User: An arginine on a strand of my target, the DUF721 domain-containing protein from Pelosinus, meets a glutamate, a leucine and an isoleucine of an 87-residue minibinder.

The target sequence is: MDMLKWEPFTPLVERIEQESPELLAGLYALKEQMLPAEFEKYINSLIRVRKANGMLLLITKKEMYRSIIESRFVPLIRSSFGVDRVQIISQP

The starting binder is: SEEDRVKSSEEFTRKIEEYARKGDEDKFIEVAYVNNEERGLSLEEILNVYKAAKKLAKKIGLTKEIQMDILLVLLTDEQIEALKRAL

Predicted structure:
Amino acid sequence: MDMLKWEPFTPLVERIEQESPELLAGLYALKEQMLPAEFEKYINSLIRVRKANGMLLLITKKEMYRSIIESRFVPLIRSSFGVDRVQIISQP
Amino acid sequence: SEEDRVKSSEEFTRKIEEYARKGDEDKFIEVAYVNNEERGLSLEEILNVYKAAKKLAKKIGLTKEIQMDILLVLLTDEQIEALKRAL
Repeated sequence: MDMLKWEPFTPLVERIEQESPELLAGLYALKEQMLPAEFEKYINSLIRVRKANGMLLLITKKEMYRSIIESRFVPLIRSSFGVDRVQIISQP
Repeated sequence: SEEDRVKSSEEFTRKIEEYARKGDEDKFIEVAYVNNEERGLSLEEILNVYKAAKKLAKKIGLTKEIQMDILLVLLTDEQIEALKRAL
């Protein structure tokens, strides 16, 4: 039997490495600057991260997470990914 | 039904135009992203997003480069190519 991948449980780092490797440096910089528990809860739980030039789009699974990321982590995310604008939406 | 589909597309277009007119970037992006993920956008809807994004960027003082960035985070590469061919 071949090994089975658990798509819903794949860490964000692994998904970004496959889909958007150009984002890895920013993700690691963010991880180094956040408390591990907060990184796991708010960043590693992101459904998707998309970047175009100076804009980053984050898709989170809960409105509460969106609100917390927006209020507490946007400046850090901006500097970690080298972007001017961070937009966050929830998609439960 | 076909009627339900048309009404949904008209409502979508109305919402993105209204949010762009108001300069509500958060709601503009949310509505466009969610609809594109849940059902996909038709070429007509993609063109409407393009036009509305220009109005939004002008309303909130963003450059043309940032207008394109908004489209690039919302649309797939395939949708961007279709948009380019339609312009």

How do the two fit together?

Expert: That residue is target Arg85, on a site made mostly of strands. Binder helices 2 and 4 cover the target's hydrophobic Met55, Leu57, Ile59 and Ile89, along with polar neighbours such as Asn53 and Gln87. Every structure and effect described here comes from computational prediction, not from measurement.

User: What does the first trial, I29T in helix 2, do?

Expert: It is predicted to be deleterious. Binder Ile29 rests against target Gln87, whereas the threonine variant cannot be placed reliably. A smaller, more polar side chain probably supplies less packing surface.

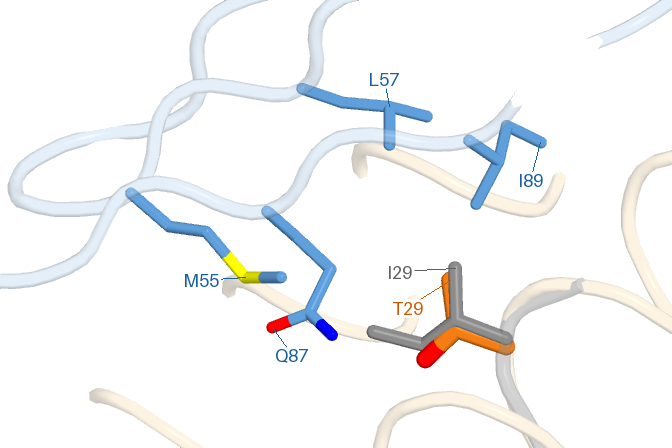
I29T is overlaid on the earlier pose, with the old side chain gray, the new one orange, and target Met55, Leu57, Gln87 and Ile89 blue. These views use one predicted model apiece and draw its polar contacts as dashes; some don't hold up in repeat predictions, and the text doesn't count them.

User: And R5E, in helix 1?

Expert: Predicted affinity falls. Binder Arg5 has no lasting contact with the target, yet reversing its charge leaves the binding mode uncertain. The contacts do not explain this result.

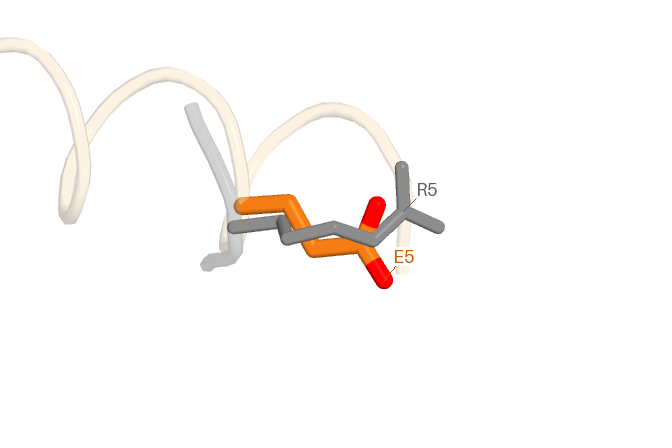
R5E is overlaid on the earlier pose, with no target residue near enough to draw.

User: What about E25L, in helix 2?

Expert: This mutation is expected to hurt. Binder Glu25 forms a salt bridge with target Arg85 and lies against Gln87. With leucine, no dependable arrangement emerges, plausibly because a hydrocarbon side chain cannot replace the charge pair.

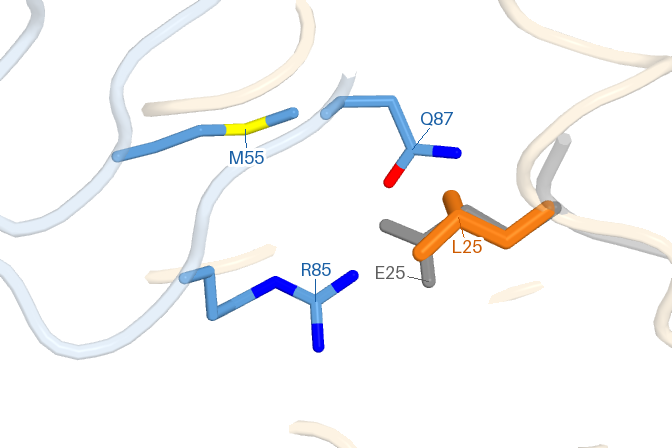
E25L is superimposed on the earlier pose beside target Met55, Arg85 and Gln87.

User: How does E25W fare?

Expert: It is predicted to be deleterious too. Tryptophan can stack on an arginine in principle, but this variant has no clear placement on the target. Aromatic bulk seems a poor substitute for the salt bridge to target Arg85.

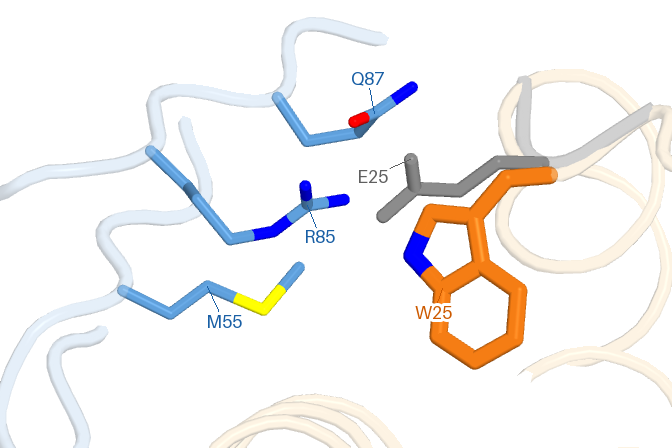
E25W is laid onto the earlier pose near target Met55, Arg85 and Gln87.

User: What happens with V73W, in helix 4?

Expert: Predicted affinity falls. Binder Val73 sits on target Met55 and Leu57, and its backbone hydrogen-bonds to target Arg50. The tryptophan complex is uncertain, perhaps because the ring is too large for a place where the chains approach so closely.

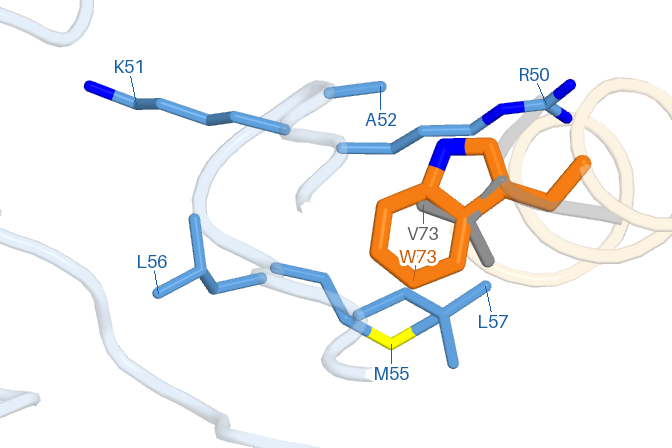
V73W is shown with target Arg50, Lys51, Ala52, Met55, Leu56 and Leu57.

User: And L62D, in a binder loop?

Expert: It is expected to hurt. Binder Leu62 leans on target Arg85, and although aspartate offers an opposite charge, the variant finds no convincing position. Nonpolar contact with the arginine may matter more here than charge.

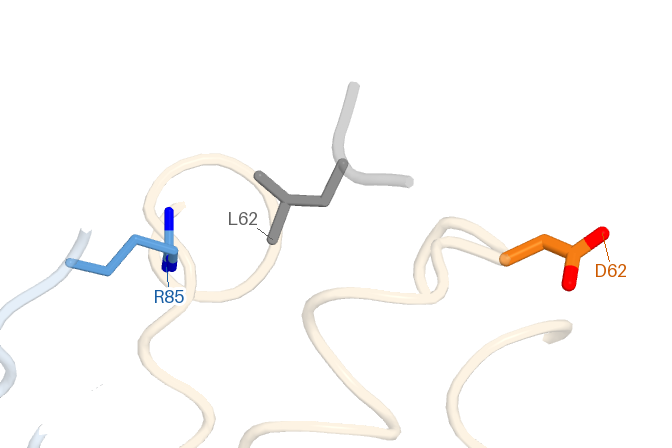
L62D is overlaid on the earlier pose next to target Arg85.

User: What does E25D do?

Expert: The mutation is predicted to be deleterious. It keeps the negative charge, but the docking becomes unreliable. Aspartate is one methylene shorter and may not reach target Arg85 as glutamate does. Together with leucine and tryptophan, it suggests that binder position 25 needs both charge and length.

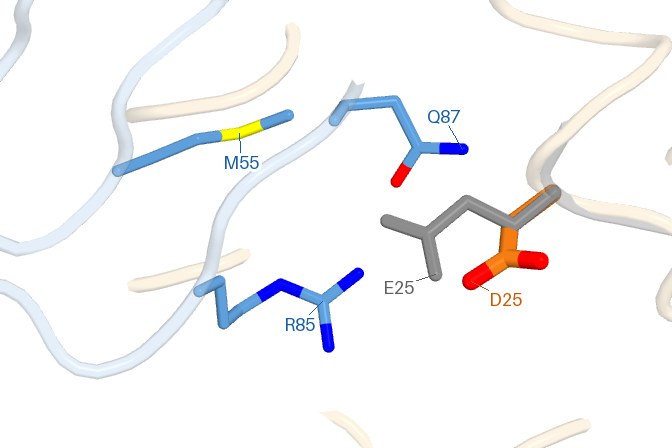
E25D is superimposed on the earlier pose with target Met55, Arg85 and Gln87.

User: How about L62F?

Expert: Predicted affinity falls, so the starting design remains the running best. Leucine's contact with target Arg85 gives way to a poorly defined complex. As both aspartate and phenylalanine fare worse, leucine's aliphatic shape may be what suits this spot. However, even R5E unsettles this design, so such explanations are tentative.

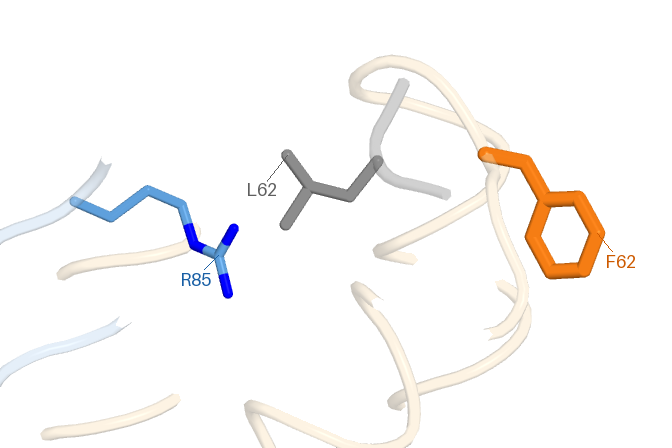
L62F is shown beside target Arg85.

User: What comes of I66Q, in helix 4?

Expert: Predicted affinity rises sharply, and this variant becomes the running best. Binder Ile66 and its replacement Gln66 both lie against target Arg85, so the contacts alone do not account for the gain. A flexible, polar amide may be a better neighbour for the arginine's charged end.

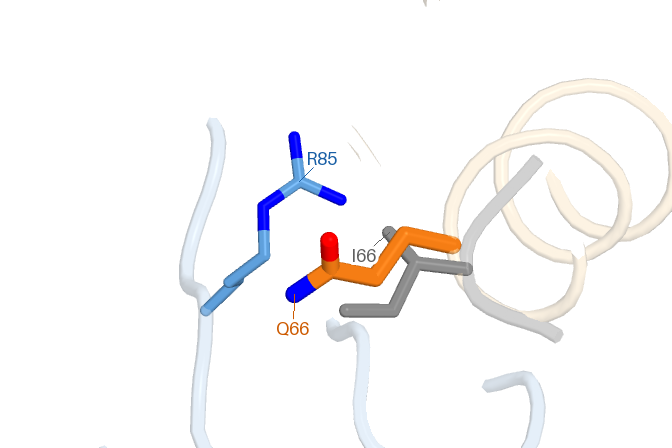
I66Q is shown next to target Arg85.

User: What if E30Q, in helix 2, is added?

Expert: It is predicted to be beneficial, making E30Q+I66Q the running best. Binder Gln30 keeps glutamate's packing against target Ile89 and adds a hydrogen bond to the backbone of target Ser90. An amide can donate a hydrogen bond where a carboxylate cannot, which likely explains the gain.

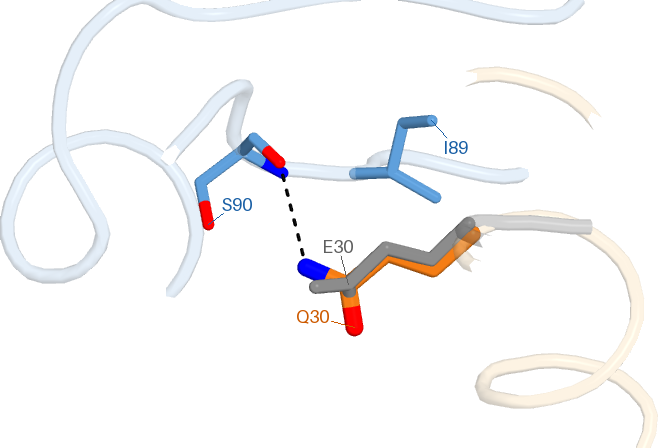
E30Q is shown with target Ile89 and Ser90.

User: And D77K, in helix 5?

Expert: That is predicted to be neutral and is not carried forward. Neither aspartate nor lysine at binder position 77 engages the target consistently, which fits the indifference to charge.

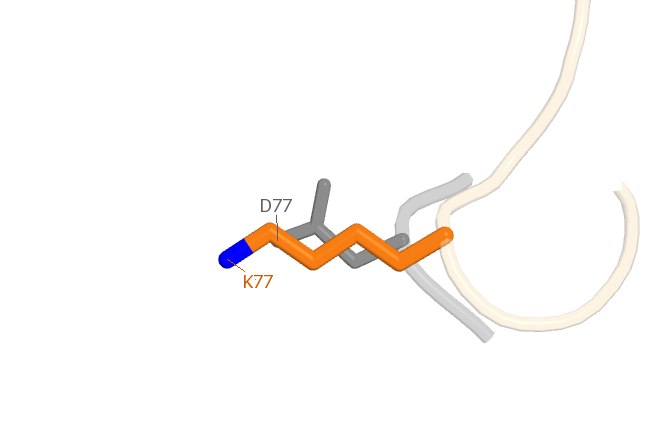
D77K is shown with no target residue close enough to draw.

User: How does V73I compare with the running best?

Expert: Predicted affinity is about unchanged, so valine stays. Both side chains touch target Arg50, Lys51, Ala52, Met55 and Leu57, and both residues make the backbone hydrogen bond to Arg50, although binder Leu75 loses its own backbone bond to that arginine. There seems to be room for an extra methyl group, while the earlier tryptophan trial argues against much more.

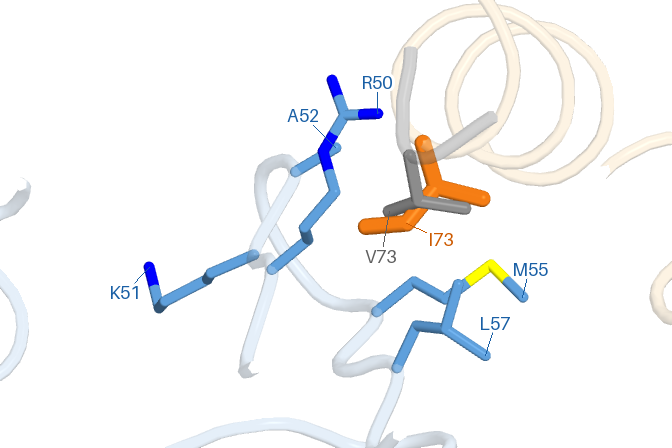
V73I is shown among target Arg50, Lys51, Ala52, Met55 and Leu57.

User: What about D26R, in helix 2?

Expert: It is expected to help greatly, and the running best becomes D26R+E30Q+I66Q. Binder Asp26 hydrogen-bonds to target Gln87, whereas Arg26 lies against target Arg66 despite their like charges. Arginines can stack through their flat guanidinium groups, and that packing may outweigh the repulsion. Target Glu70, which is close to Asp26 in the starting design, may also favor a positive neighbour, though no salt bridge to it is predicted.

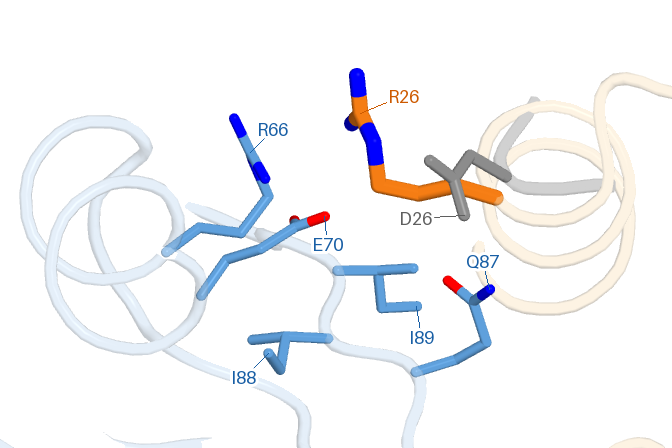
D26R is shown with target Arg66, Glu70, Gln87, Ile88 and Ile89.

User: What does Y33I do, further along that helix?

Expert: It is predicted to be deleterious and is not kept. Binder Tyr33 covers target Ile59 and Ile89, while Ile33 touches Leu57 and Ile89 instead. Elsewhere, binder Gln30 loses its bond to target Ser90, binder Leu72 its backbone bond to target Arg50, and binder Val73 its contact with target Lys51. A new salt bridge from binder Glu37 to target Arg50 apparently does not compensate. Losing the flat ring may shift how the binder sits.

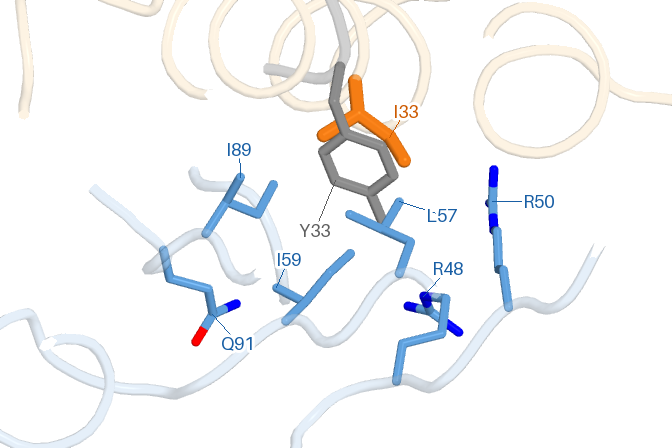
Y33I is shown with target Arg48, Arg50, Leu57, Ile59, Ile89 and Gln91.

User: And R26I?

Expert: Predicted affinity falls steeply, so arginine stays. Binder Ile26 gives up the contact with target Arg66 and only grazes Gln87, Ile88 and Ile89. The hydrogen bonds from binder Gln30 to target Ser90 and from binder Leu72 to target Arg50 also disappear. This suggests that D26R does more than remove an acid, and that arginine's reach, its charge or both contribute.

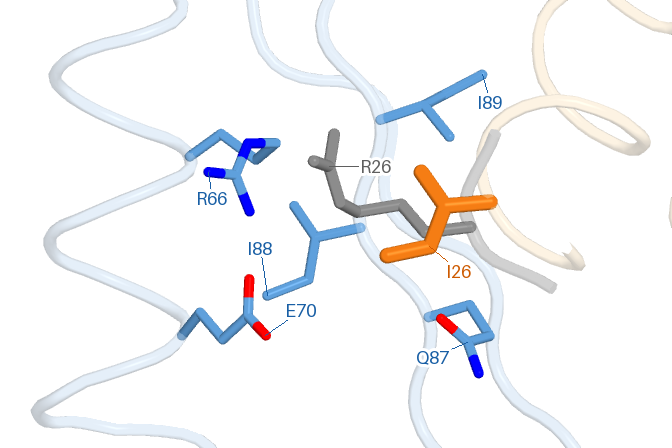
R26I is shown near target Arg66, Glu70, Gln87, Ile88 and Ile89.

User: How does Y33H fare?

Expert: It is predicted to be neutral, and tyrosine is retained. Binder His33 still covers target Ile59 and Ile89 and adds a hydrogen bond to target Gln91, while binder Ile29 gains contact with target Ile89. These additions bring no clear net gain. Since histidine matches tyrosine and isoleucine does not, a flat ring appears to be the useful feature.

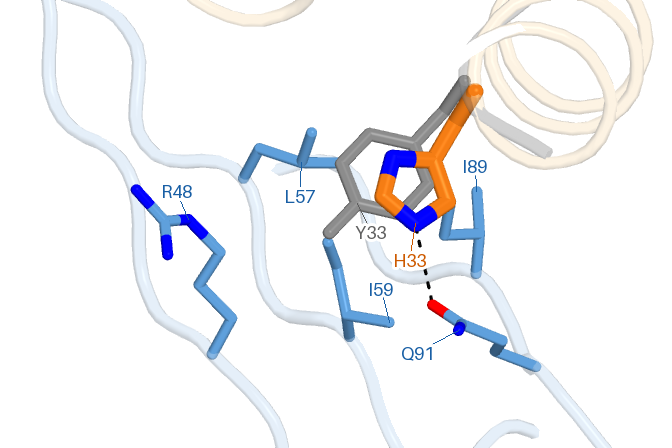
Y33H is shown with target Arg48, Leu57, Ile59, Ile89 and Gln91.

User: Which design is best overall?

Expert: It is D26R+E30Q+I66Q, which has a confidently modelled interface and is predicted to bind far better than the start.

Its sequence is: SEEDRVKSSEEFTRKIEEYARKGDERKFIQVAYVNNEERGLSLEEILNVYKAAKKLAKKIGLTKEQQMDILLVLLTDEQIEALKRAL

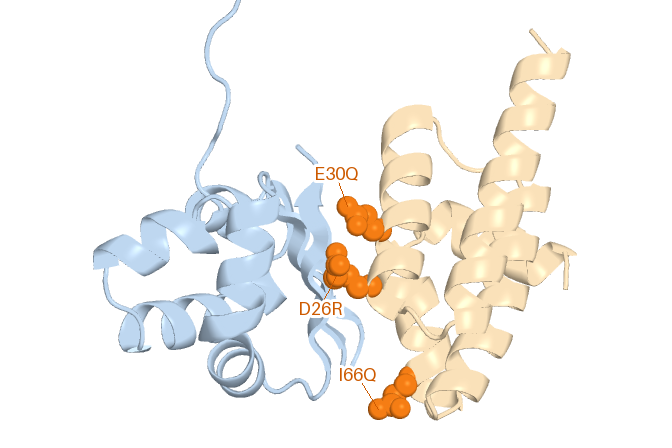
The whole final complex is shown with the target pale blue, the binder pale orange, and the side chains of D26R+E30Q+I66Q as orange spheres.

User: What does this target want from a binder?

Expert: Around target Arg85, the predictions favor a glutamate at binder position 25 for the salt bridge, a leucine at 62 and a glutamine at 66. Along binder helix 2, they favor arginine at 26 against target Arg66, isoleucine at 29 against target Leu57 and Gln87, an amide at 30 for the backbone of target Ser90, and a flat ring at 33 over target Ile59 and Ile89.

Binder position 73 suits valine or isoleucine over target Met55 and Leu57. Its backbone, with those of binder Leu72 and Leu75, holds target Arg50. Binder Asp69 bonds to target Asn53 and binder Ile70 rests on target Met55, although no trial tests either.

The predictions disfavor shortening or removing the acid at binder position 25, aspartate or isoleucine at 26, threonine at 29, isoleucine at 33, aspartate or phenylalanine at 62, and tryptophan at 73. Positions without target contacts also need care, since D77K is predicted to be neutral but R5E is expected to hurt.